A binder that approaches the strands of a small protein domain has to satisfy several kinds of chemistry at once. Nonpolar side chains lie next to charged ones and to exposed backbone, so covering a greasy patch can also strip water from groups that then need new partners. That is the problem here for a nanobody (VHH) directed at a gamma-butyrobetaine hydroxylase-like N-terminal domain-containing protein from Planctomycetota. All structures and binding outcomes below are computed, and none comes from measurement.

The target sequence is: MPTADPTDIFEASPSELGITWKDGHRSVYSLHHLRISCPCATCNDLRGKYGPLVINRDTIRLKGVEPTGRYALQLLWNDGHQTGIYAWEFLREICSCPECAKKGAAKS

The starting nanobody is: QVQLVESGGGLVQAGGSLRLSCAASGFTGSILKDAWYRQAPGKEREWVAAIMIFLGTTKYADSVKGRFTISRDNAKNTVYLQMNSLKPEDTAVYYCYVRTLRKYWGQGTQVTVSA

Predicted structure:
Amino acid sequence: MPTADPTDIFEASPSELGITWKDGHRSVYSLHHLRISCPCATCNDLRGKYGPLVINRDTIRLKGVEPTGRYALQLLWNDGHQTGIYAWEFLREICSCPECAKKGAAKS
Amino acid sequence: QVQLVESGGGLVQAGGSLRLSCAASGFTGSILKDAWYRQAPGKEREWVAAIMIFLGTTKYADSVKGRFTISRDNAKNTVYLQMNSLKPEDTAVYYCYVRTLRKYWGQGTQVTVSA
Repeated sequence: MPTADPTDIFEASPSELGITWKDGHRSVYSLHHLRISCPCATCNDLRGKYGPLVINRDTIRLKGVEPTGRYALQLLWNDGHQTGIYAWEFLREICSCPECAKKGAAKS
Repeated sequence: QVQLVESGGGLVQAGGSLRLSCAASGFTGSILKDAWYRQAPGKEREWVAAIMIFLGTTKYADSVKGRFTISRDNAKNTVYLQMNSLKPEDTAVYYCYVRTLRKYWGQGTQVTVSA
């Protein structure tokens, strides 16, 4: 079974969040990718009504992160949005590294 | 504004103990790593101890293992360094290091261990 147990969370660049996992995998996410993927009810409703979220790639940044219990990460955005609770399994699923992107493309 | 307030330094005789504290405030999000570094006169800053929040583990430089203990109080956002069996070579300015997504350094607190 693939594990989704984080071992560290770090700023990989001003526009990228990094997560290392217990199985040795390293994920790097663009902040834009994370923001448009926000799983909260409000963002889901907006996507249902208006299609993909429109977020400025050049200006979106994180103010901080808050691990929630042992199962998820809350992202605190500079646009004031903070309702997204990203399960570790969800973060692993949306990893966009070349290896993970190949698996995602094959499944869809 | 982020502030790190270090305290607990001072003069102590060899074999003695000191406890350093570093209280962090003014940041957004959670602290993800805490550490202590030190710098003796004329030397480069060196790592002493760290807490890795996700692993729930502590790590120490070989020179302080068994004598120093790093810990934290999550409610106070305060990291501590308990220094026992102090030696003159432990004399240095000790710096608190706190990392959220950003890296923060304290101003330093002097520890002097006399023979």

Residues are numbered sequentially along each chain, not by an antibody scheme. In the starting model, T28 of the binder's CDR1 rests on target K63, S30 forms a backbone-to-backbone hydrogen bond with target V65, and L32 lies against target I9, V65 and P67. From CDR2, F54 covers target P6, D8, I9, P67 and W88, while L55 touches target T7. In CDR3, R99 forms a salt bridge with target D8 and a hydrogen bond to the I9 backbone, L101 sits on target L62, G64 and V65, and R102 engages target E11 and the L62 backbone. This nanobody is the first working design, and each variant is made from, and compared with, the working design of the moment.

The first variant carries R99W in CDR3, and predicted affinity increases. The arginine's polar links to target D8 and I9 give way to an indole ring lying against target I9, F10, E11 and L17. The pose shifts as well. Binder K33 takes over the D8 salt bridge and the bond to the I9 backbone, S30 trades target V65 for a hydrogen bond to E66, and T28 and L32 leave target K63 and I9, respectively. The benefit plausibly comes from burying more nonpolar surface while lysine fills the arginine's old role. R99W enters the working design.

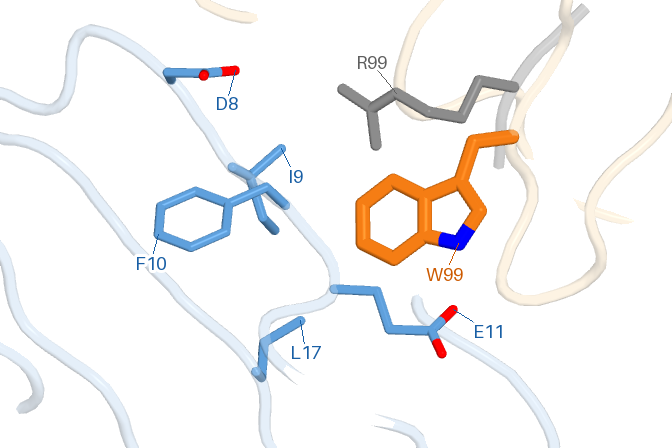
R99W is shown with the old side chain in gray, the new one in orange, and target D8, I9, F10, E11 and L17 in blue. Only one of the repeated predictions is pictured each time, with dashes for its possible hydrogen bonds; the text follows the consensus of the predictions, so the two can differ.

With F54E in CDR2, computed binding goes down sharply. The phenylalanine sits among target I9, P67, L73 and W88, whereas the glutamate variant cannot be placed reliably on the target. A carboxylate would probably pay heavily to shed its water in such nonpolar surroundings.

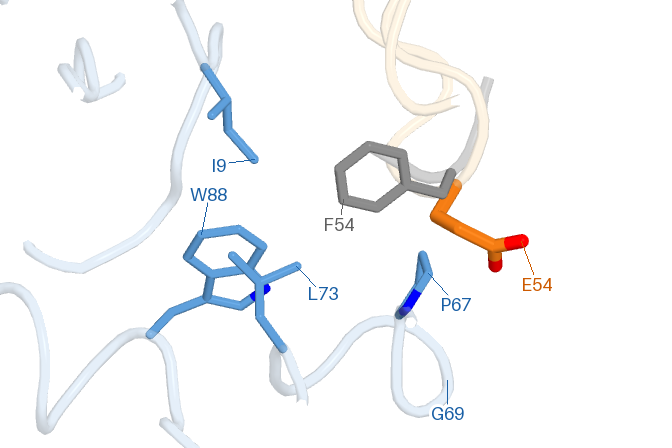
F54E is shown with target I9, P67, G69, L73 and W88.

T57S, also in CDR2, ranks about the same. Serine, like threonine, touches target T7 and hydrogen bonds to its backbone, which suggests that the threonine's methyl group adds little. The working design keeps T57.

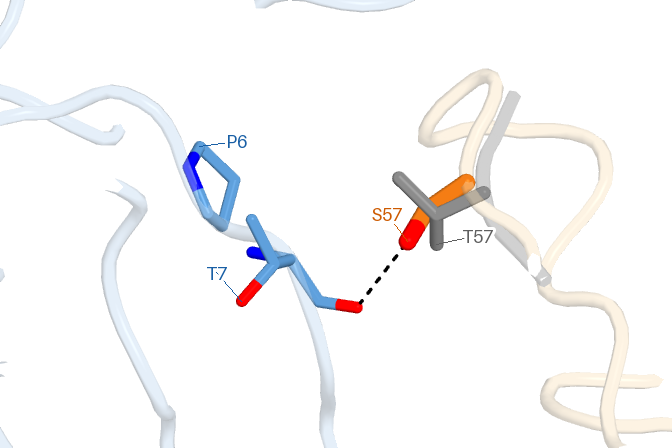
T57S appears beside target P6 and T7.

The CDR1 change S30R ranks lower. Serine's hydrogen bond to target E66 becomes a salt bridge, the arginine also leans on target P67, and binder L55 picks up target T7. These contacts look favorable and do not explain the decline. One possibility is that an exposed ion pair fails to repay the cost of ordering a long, flexible side chain.

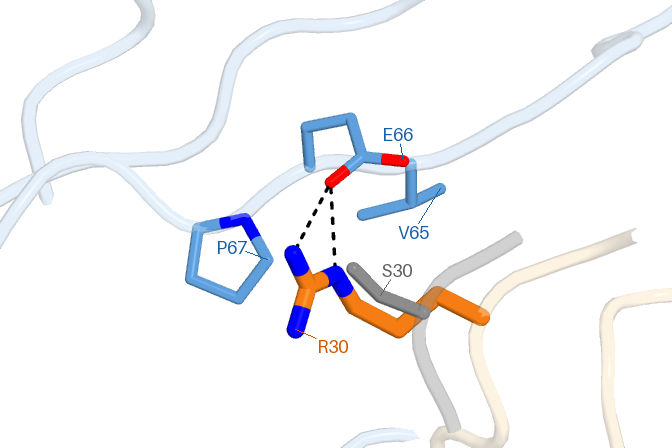
S30R is drawn with target V65, E66 and P67.

For W99T, predicted affinity decreases steeply. The tryptophan spans target I9, F10, E11 and L17, and with threonine there is no dependable model of the complex. This short side chain presumably supplies neither the broad surface of tryptophan nor the reach and charge of the original arginine.

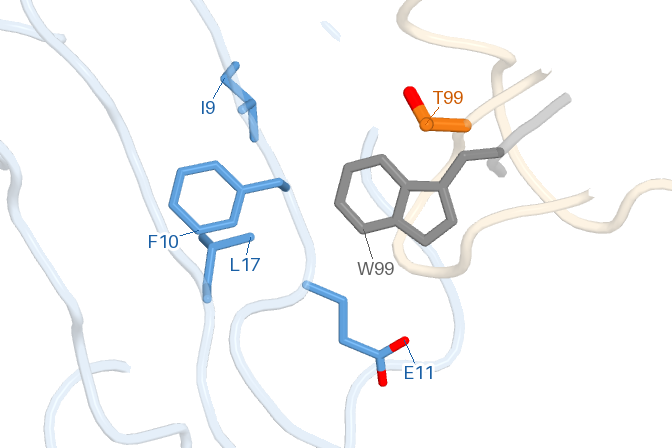
W99T is shown against target I9, F10, E11 and L17.

K103S in CDR3 is inferior by the score. The lysine only grazes target E11, and serine makes no consistent contact with the target. Since charges interact without close packing, the loss may reflect a weaker attraction to that glutamate.

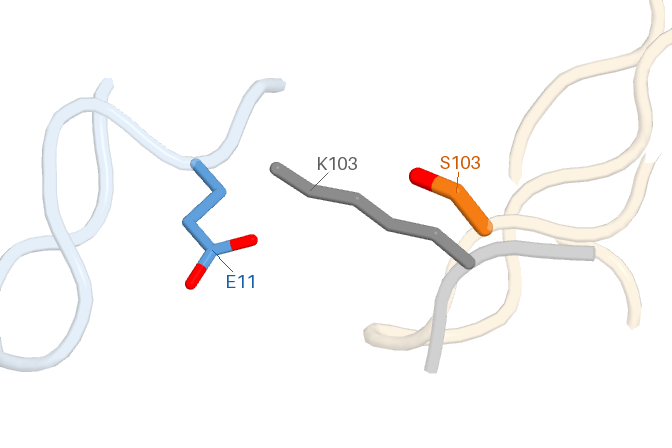
K103S is pictured with target E11.

The variant with L32I in CDR1 ranks worse. Leucine touches target V65 and P67, but its isomer keeps only V65. Nearby, binder F54 moves off target I9 and W88 and onto V65, while binder L55 gains target T7 and I9. Moving a branch point closer to the backbone seems enough to disturb how neighboring side chains fit together.

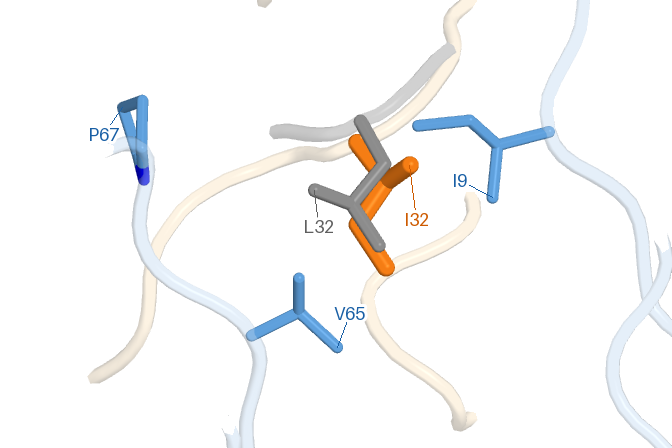
L32I appears with target I9, V65 and P67.

F54Y adds just a hydroxyl group, and the variant ranks far lower. Where phenylalanine contacts target I9, P67, L73 and W88, tyrosine retains only P67, and binder T57 no longer rests against target T7. The likely reading is that this nonpolar pocket cannot accommodate a polar tip on the ring.

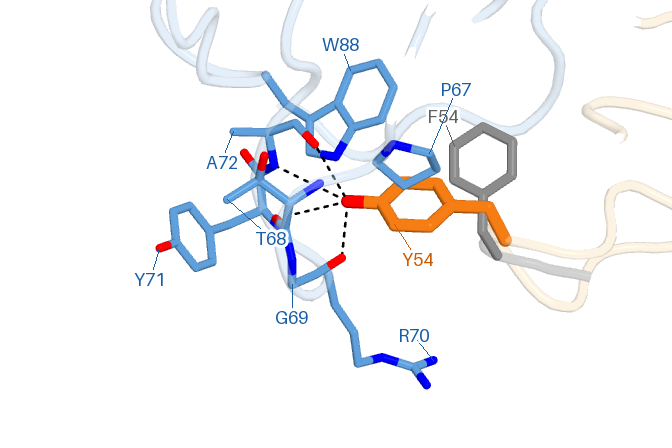
F54Y is shown with the target stretch from P67 to A72, along with W88.

With T57R, computed binding is essentially unchanged. The arginine still lies on target T7, replaces the hydrogen bond to the T7 backbone with one to the P6 backbone, and adds a salt bridge to target D5. Taken with the serine variant, this suggests a tolerant position where an extra ion pair brings no net benefit. T57 stays.

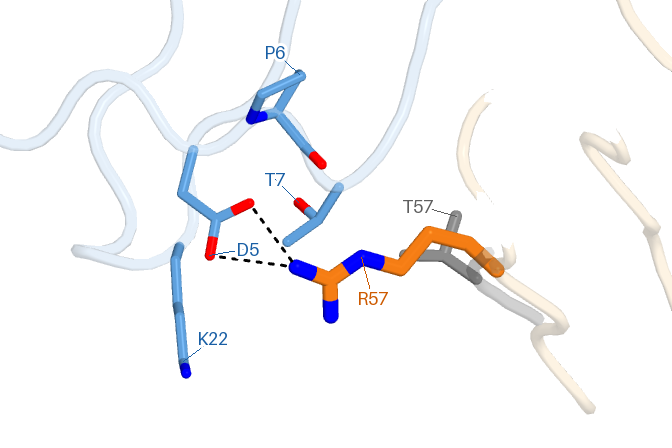
T57R is drawn near target D5, P6, T7 and K22.

K103E reverses a charge in CDR3, and predicted affinity decreases greatly. The lysine's light touch on target E11 disappears, the glutamate finds no lasting partner, and the nanobody adopts a different pose. Repulsion from E11 would fit the order seen at this position: positive ranks above neutral, and negative falls furthest.

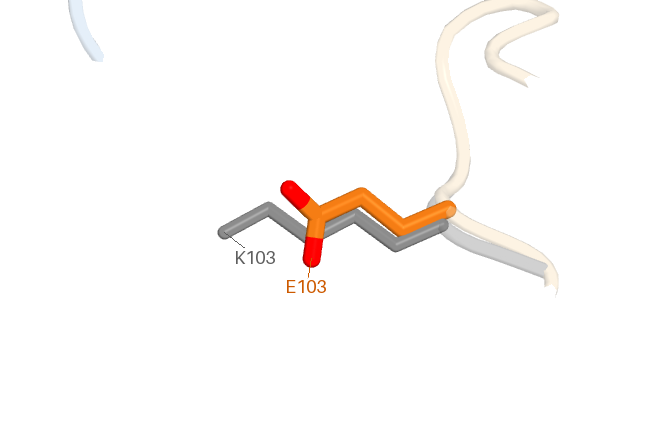
K103E is shown with the old binder laid onto the new pose, where no target residue is near enough to be drawn.

The L32Y variant is far inferior by the score. Leucine's fit against target V65 and P67 has no counterpart to inspect, because the prediction does not settle on a trustworthy arrangement. A long, rigid ring is probably too bulky for a spot that is sensitive even to isoleucine.

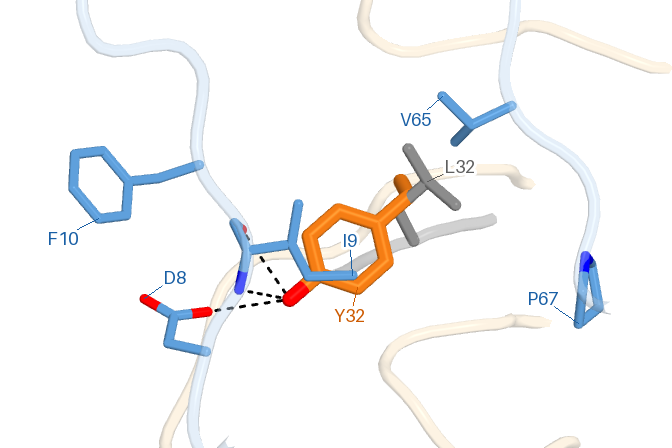
L32Y appears among target D8, I9, F10, V65 and P67.

Next door in CDR1, K33S makes computed binding go down by a wide margin. In the working design, this lysine pairs with target D8 and hydrogen bonds to the I9 backbone. Without it, the nanobody's placement becomes uncertain. Serine is uncharged and much shorter, so the result supports the idea that the links K33 inherited from R99 anchor the interface.

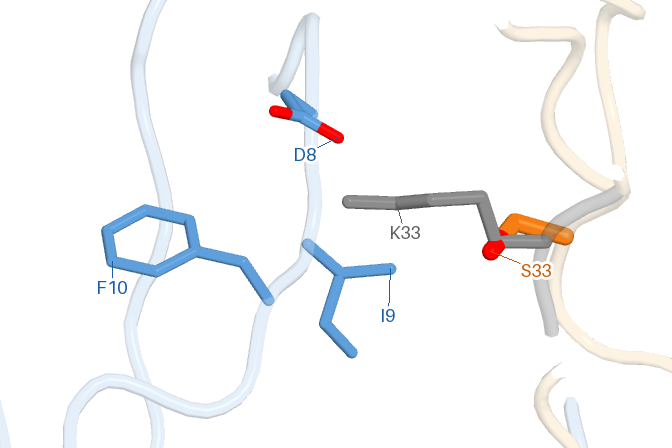
K33S is shown with target D8, I9 and F10, with the variant laid onto the earlier design's pose.

G56Y in CDR2 ranks higher. Glycine, having no side chain, hardly reaches target R70, whereas tyrosine both lies against it and forms a hydrogen bond with it. Aromatic rings are good partners for arginine's flat, charged end and its aliphatic stem, and this one appears to extend the interface without displacing anything. The working design now carries R99W and G56Y.

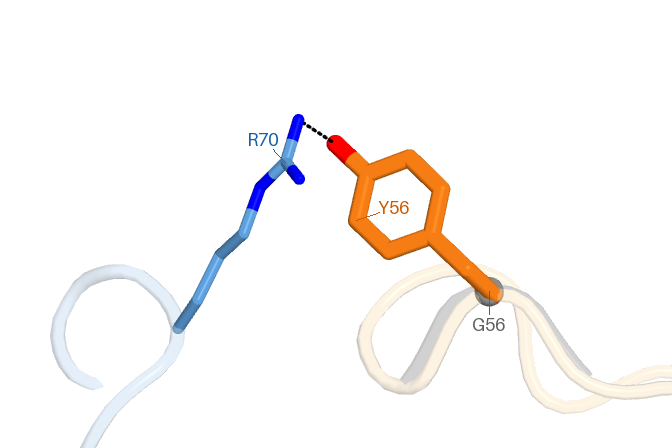
G56Y is pictured beside target R70.

On this background, F54V ranks worse. Valine keeps the phenylalanine's contacts with target I9, P67 and L73 but falls short of W88. Its neighbors adjust: binder L55 gains target T7 and I9, and Y56 gains target P67, while L32 loses P67, M52 leaves target D8, and T57 loses its hydrogen bond to the T7 backbone. A small nonpolar residue seems to suit the pocket chemically while leaving it underfilled.

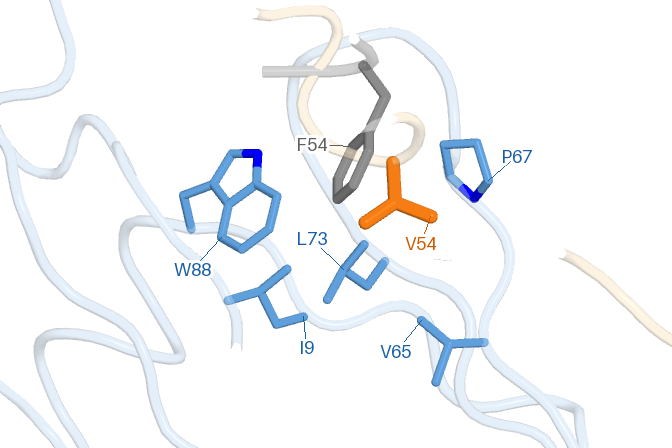
F54V is drawn with target I9, V65, P67, L73 and W88.

With L101E in CDR3, predicted affinity decreases. Leucine covers target L62, G64 and V65, and glutamate exchanges V65 for K63 without forming a salt bridge to it. Binder W99 also loses target F10. New contacts from binder S30, L55 and K103 to target E66, T7 and E11, respectively, evidently do not compensate, perhaps because a charge now sits where nonpolar packing is preferred.

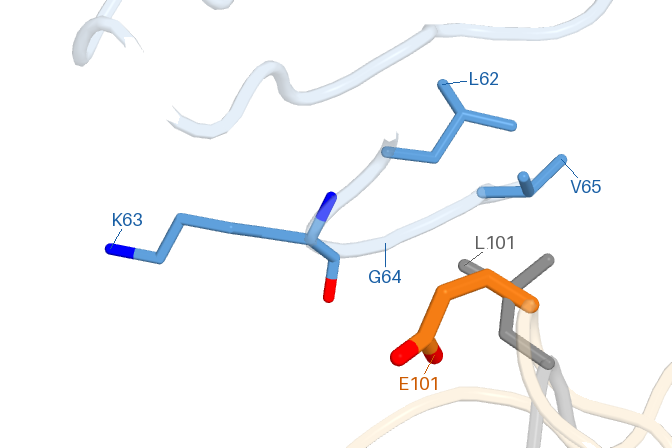
L101E appears alongside target L62, K63, G64 and V65.

L32M is inferior to the working design by the score. Methionine holds on to target V65 and reaches I9, but gives up leucine's contact with P67. Isoleucine loses that same contact, so leucine's particular shape may matter here beyond its nonpolar character.

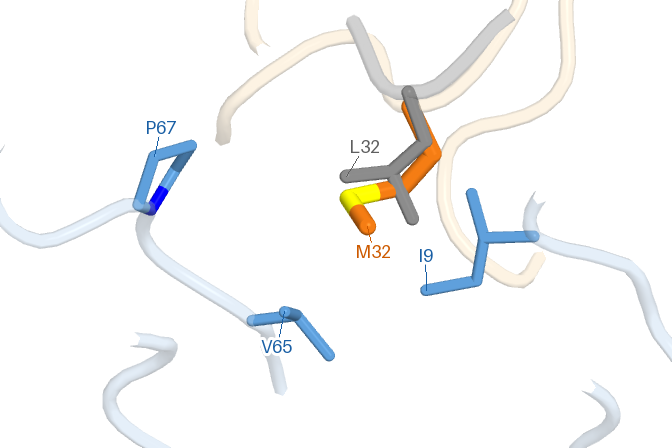
L32M is shown with target I9, V65 and P67.

When CDR2 takes the change L55N, computed binding goes down. In the working design, the leucine nestles against target P6, D8 and W88, and asparagine replaces that packing with a hydrogen bond to the P6 backbone. Binder F54 gains target P6 but loses L73, and S30 settles against target E66. Meanwhile, binder T57 loses its bond to the target T7 backbone, and K103 loses the salt bridge that it makes with target E11 in the working design. The new hydrogen bond appears to be a poor trade for all this.

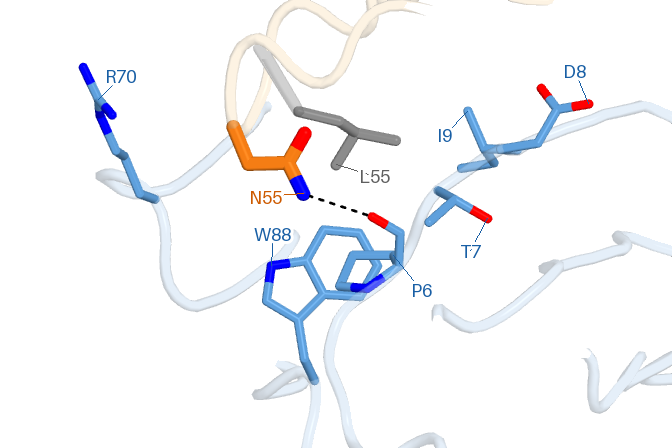
L55N is drawn with target P6, T7, D8, I9, R70 and W88.

At the same position, L55F ranks much worse. Phenylalanine keeps the leucine's partners, target P6, D8 and W88, and adds T7 and I9. However, binder F54 loses target I9, and L32 loses target P67. The larger ring probably crowds its neighbors out of place, a reminder to judge a side chain by its effect on the whole interface.

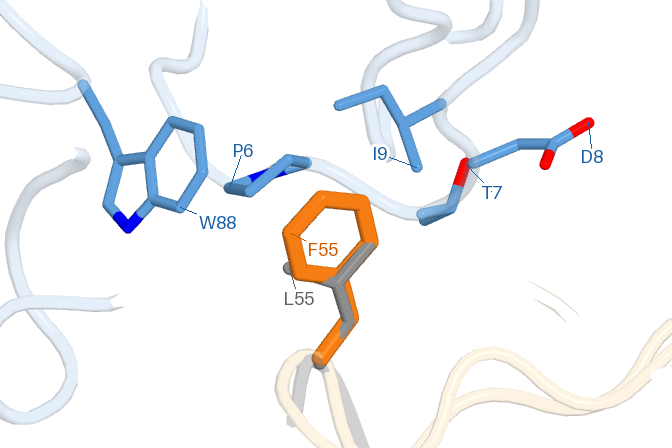
L55F appears with target P6, T7, D8, I9 and W88.

The best design overall is the nanobody with R99W and G56Y. It ranks better than the starting design, and its interface is predicted with moderate confidence.

Its sequence is: QVQLVESGGGLVQAGGSLRLSCAASGFTGSILKDAWYRQAPGKEREWVAAIMIFLYTTKYADSVKGRFTISRDNAKNTVYLQMNSLKPEDTAVYYCYVWTLRKYWGQGTQVTVSA

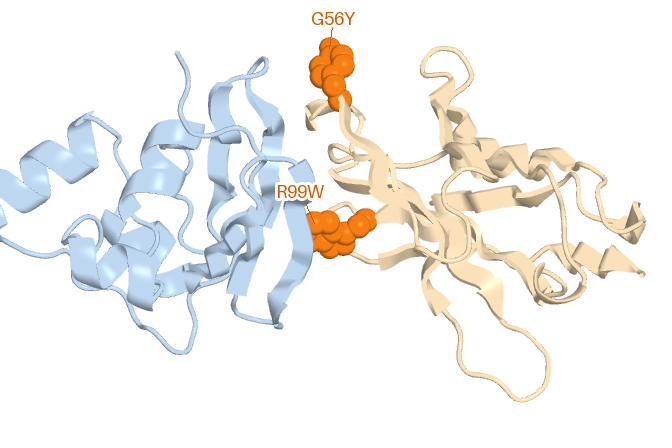
The whole final complex is shown with the target in pale blue, the binder in pale orange, and the side chains changed by R99W and G56Y as orange spheres.

For this target, the predictions favor a closely fitted nonpolar core. Binder position 54 does best with phenylalanine among target I9, P67, L73 and W88, and position 99 with tryptophan across target I9, F10 and E11. Of the residues tried, leucine is preferred at binder position 32 against target V65 and P67, at 55 against target P6, D8 and W88, and at 101 against target L62, G64 and V65.

Around that core, the models favor positive charge facing the target's acidic strand, with binder K33 at target D8 and binder K103 at target E11. Binder M52 and K59 also contact D8, although no variant tests them. Tyrosine at binder position 56 makes use of target R70, serine is preferred to arginine at 30 near target E66, and position 57 accepts threonine, serine or arginine about equally.

The predictions argue against polar or charged groups at binder positions 54, 55 and 101, aromatic bulk at 32 and 55, small side chains at 54 and 99, and removal of the positive charge at 33 or 103, with an acid at 103 especially costly. Extra contacts alone do not assure higher predicted affinity: the additions favored here leave F54 seated in its pocket and target D8 paired with a positive charge.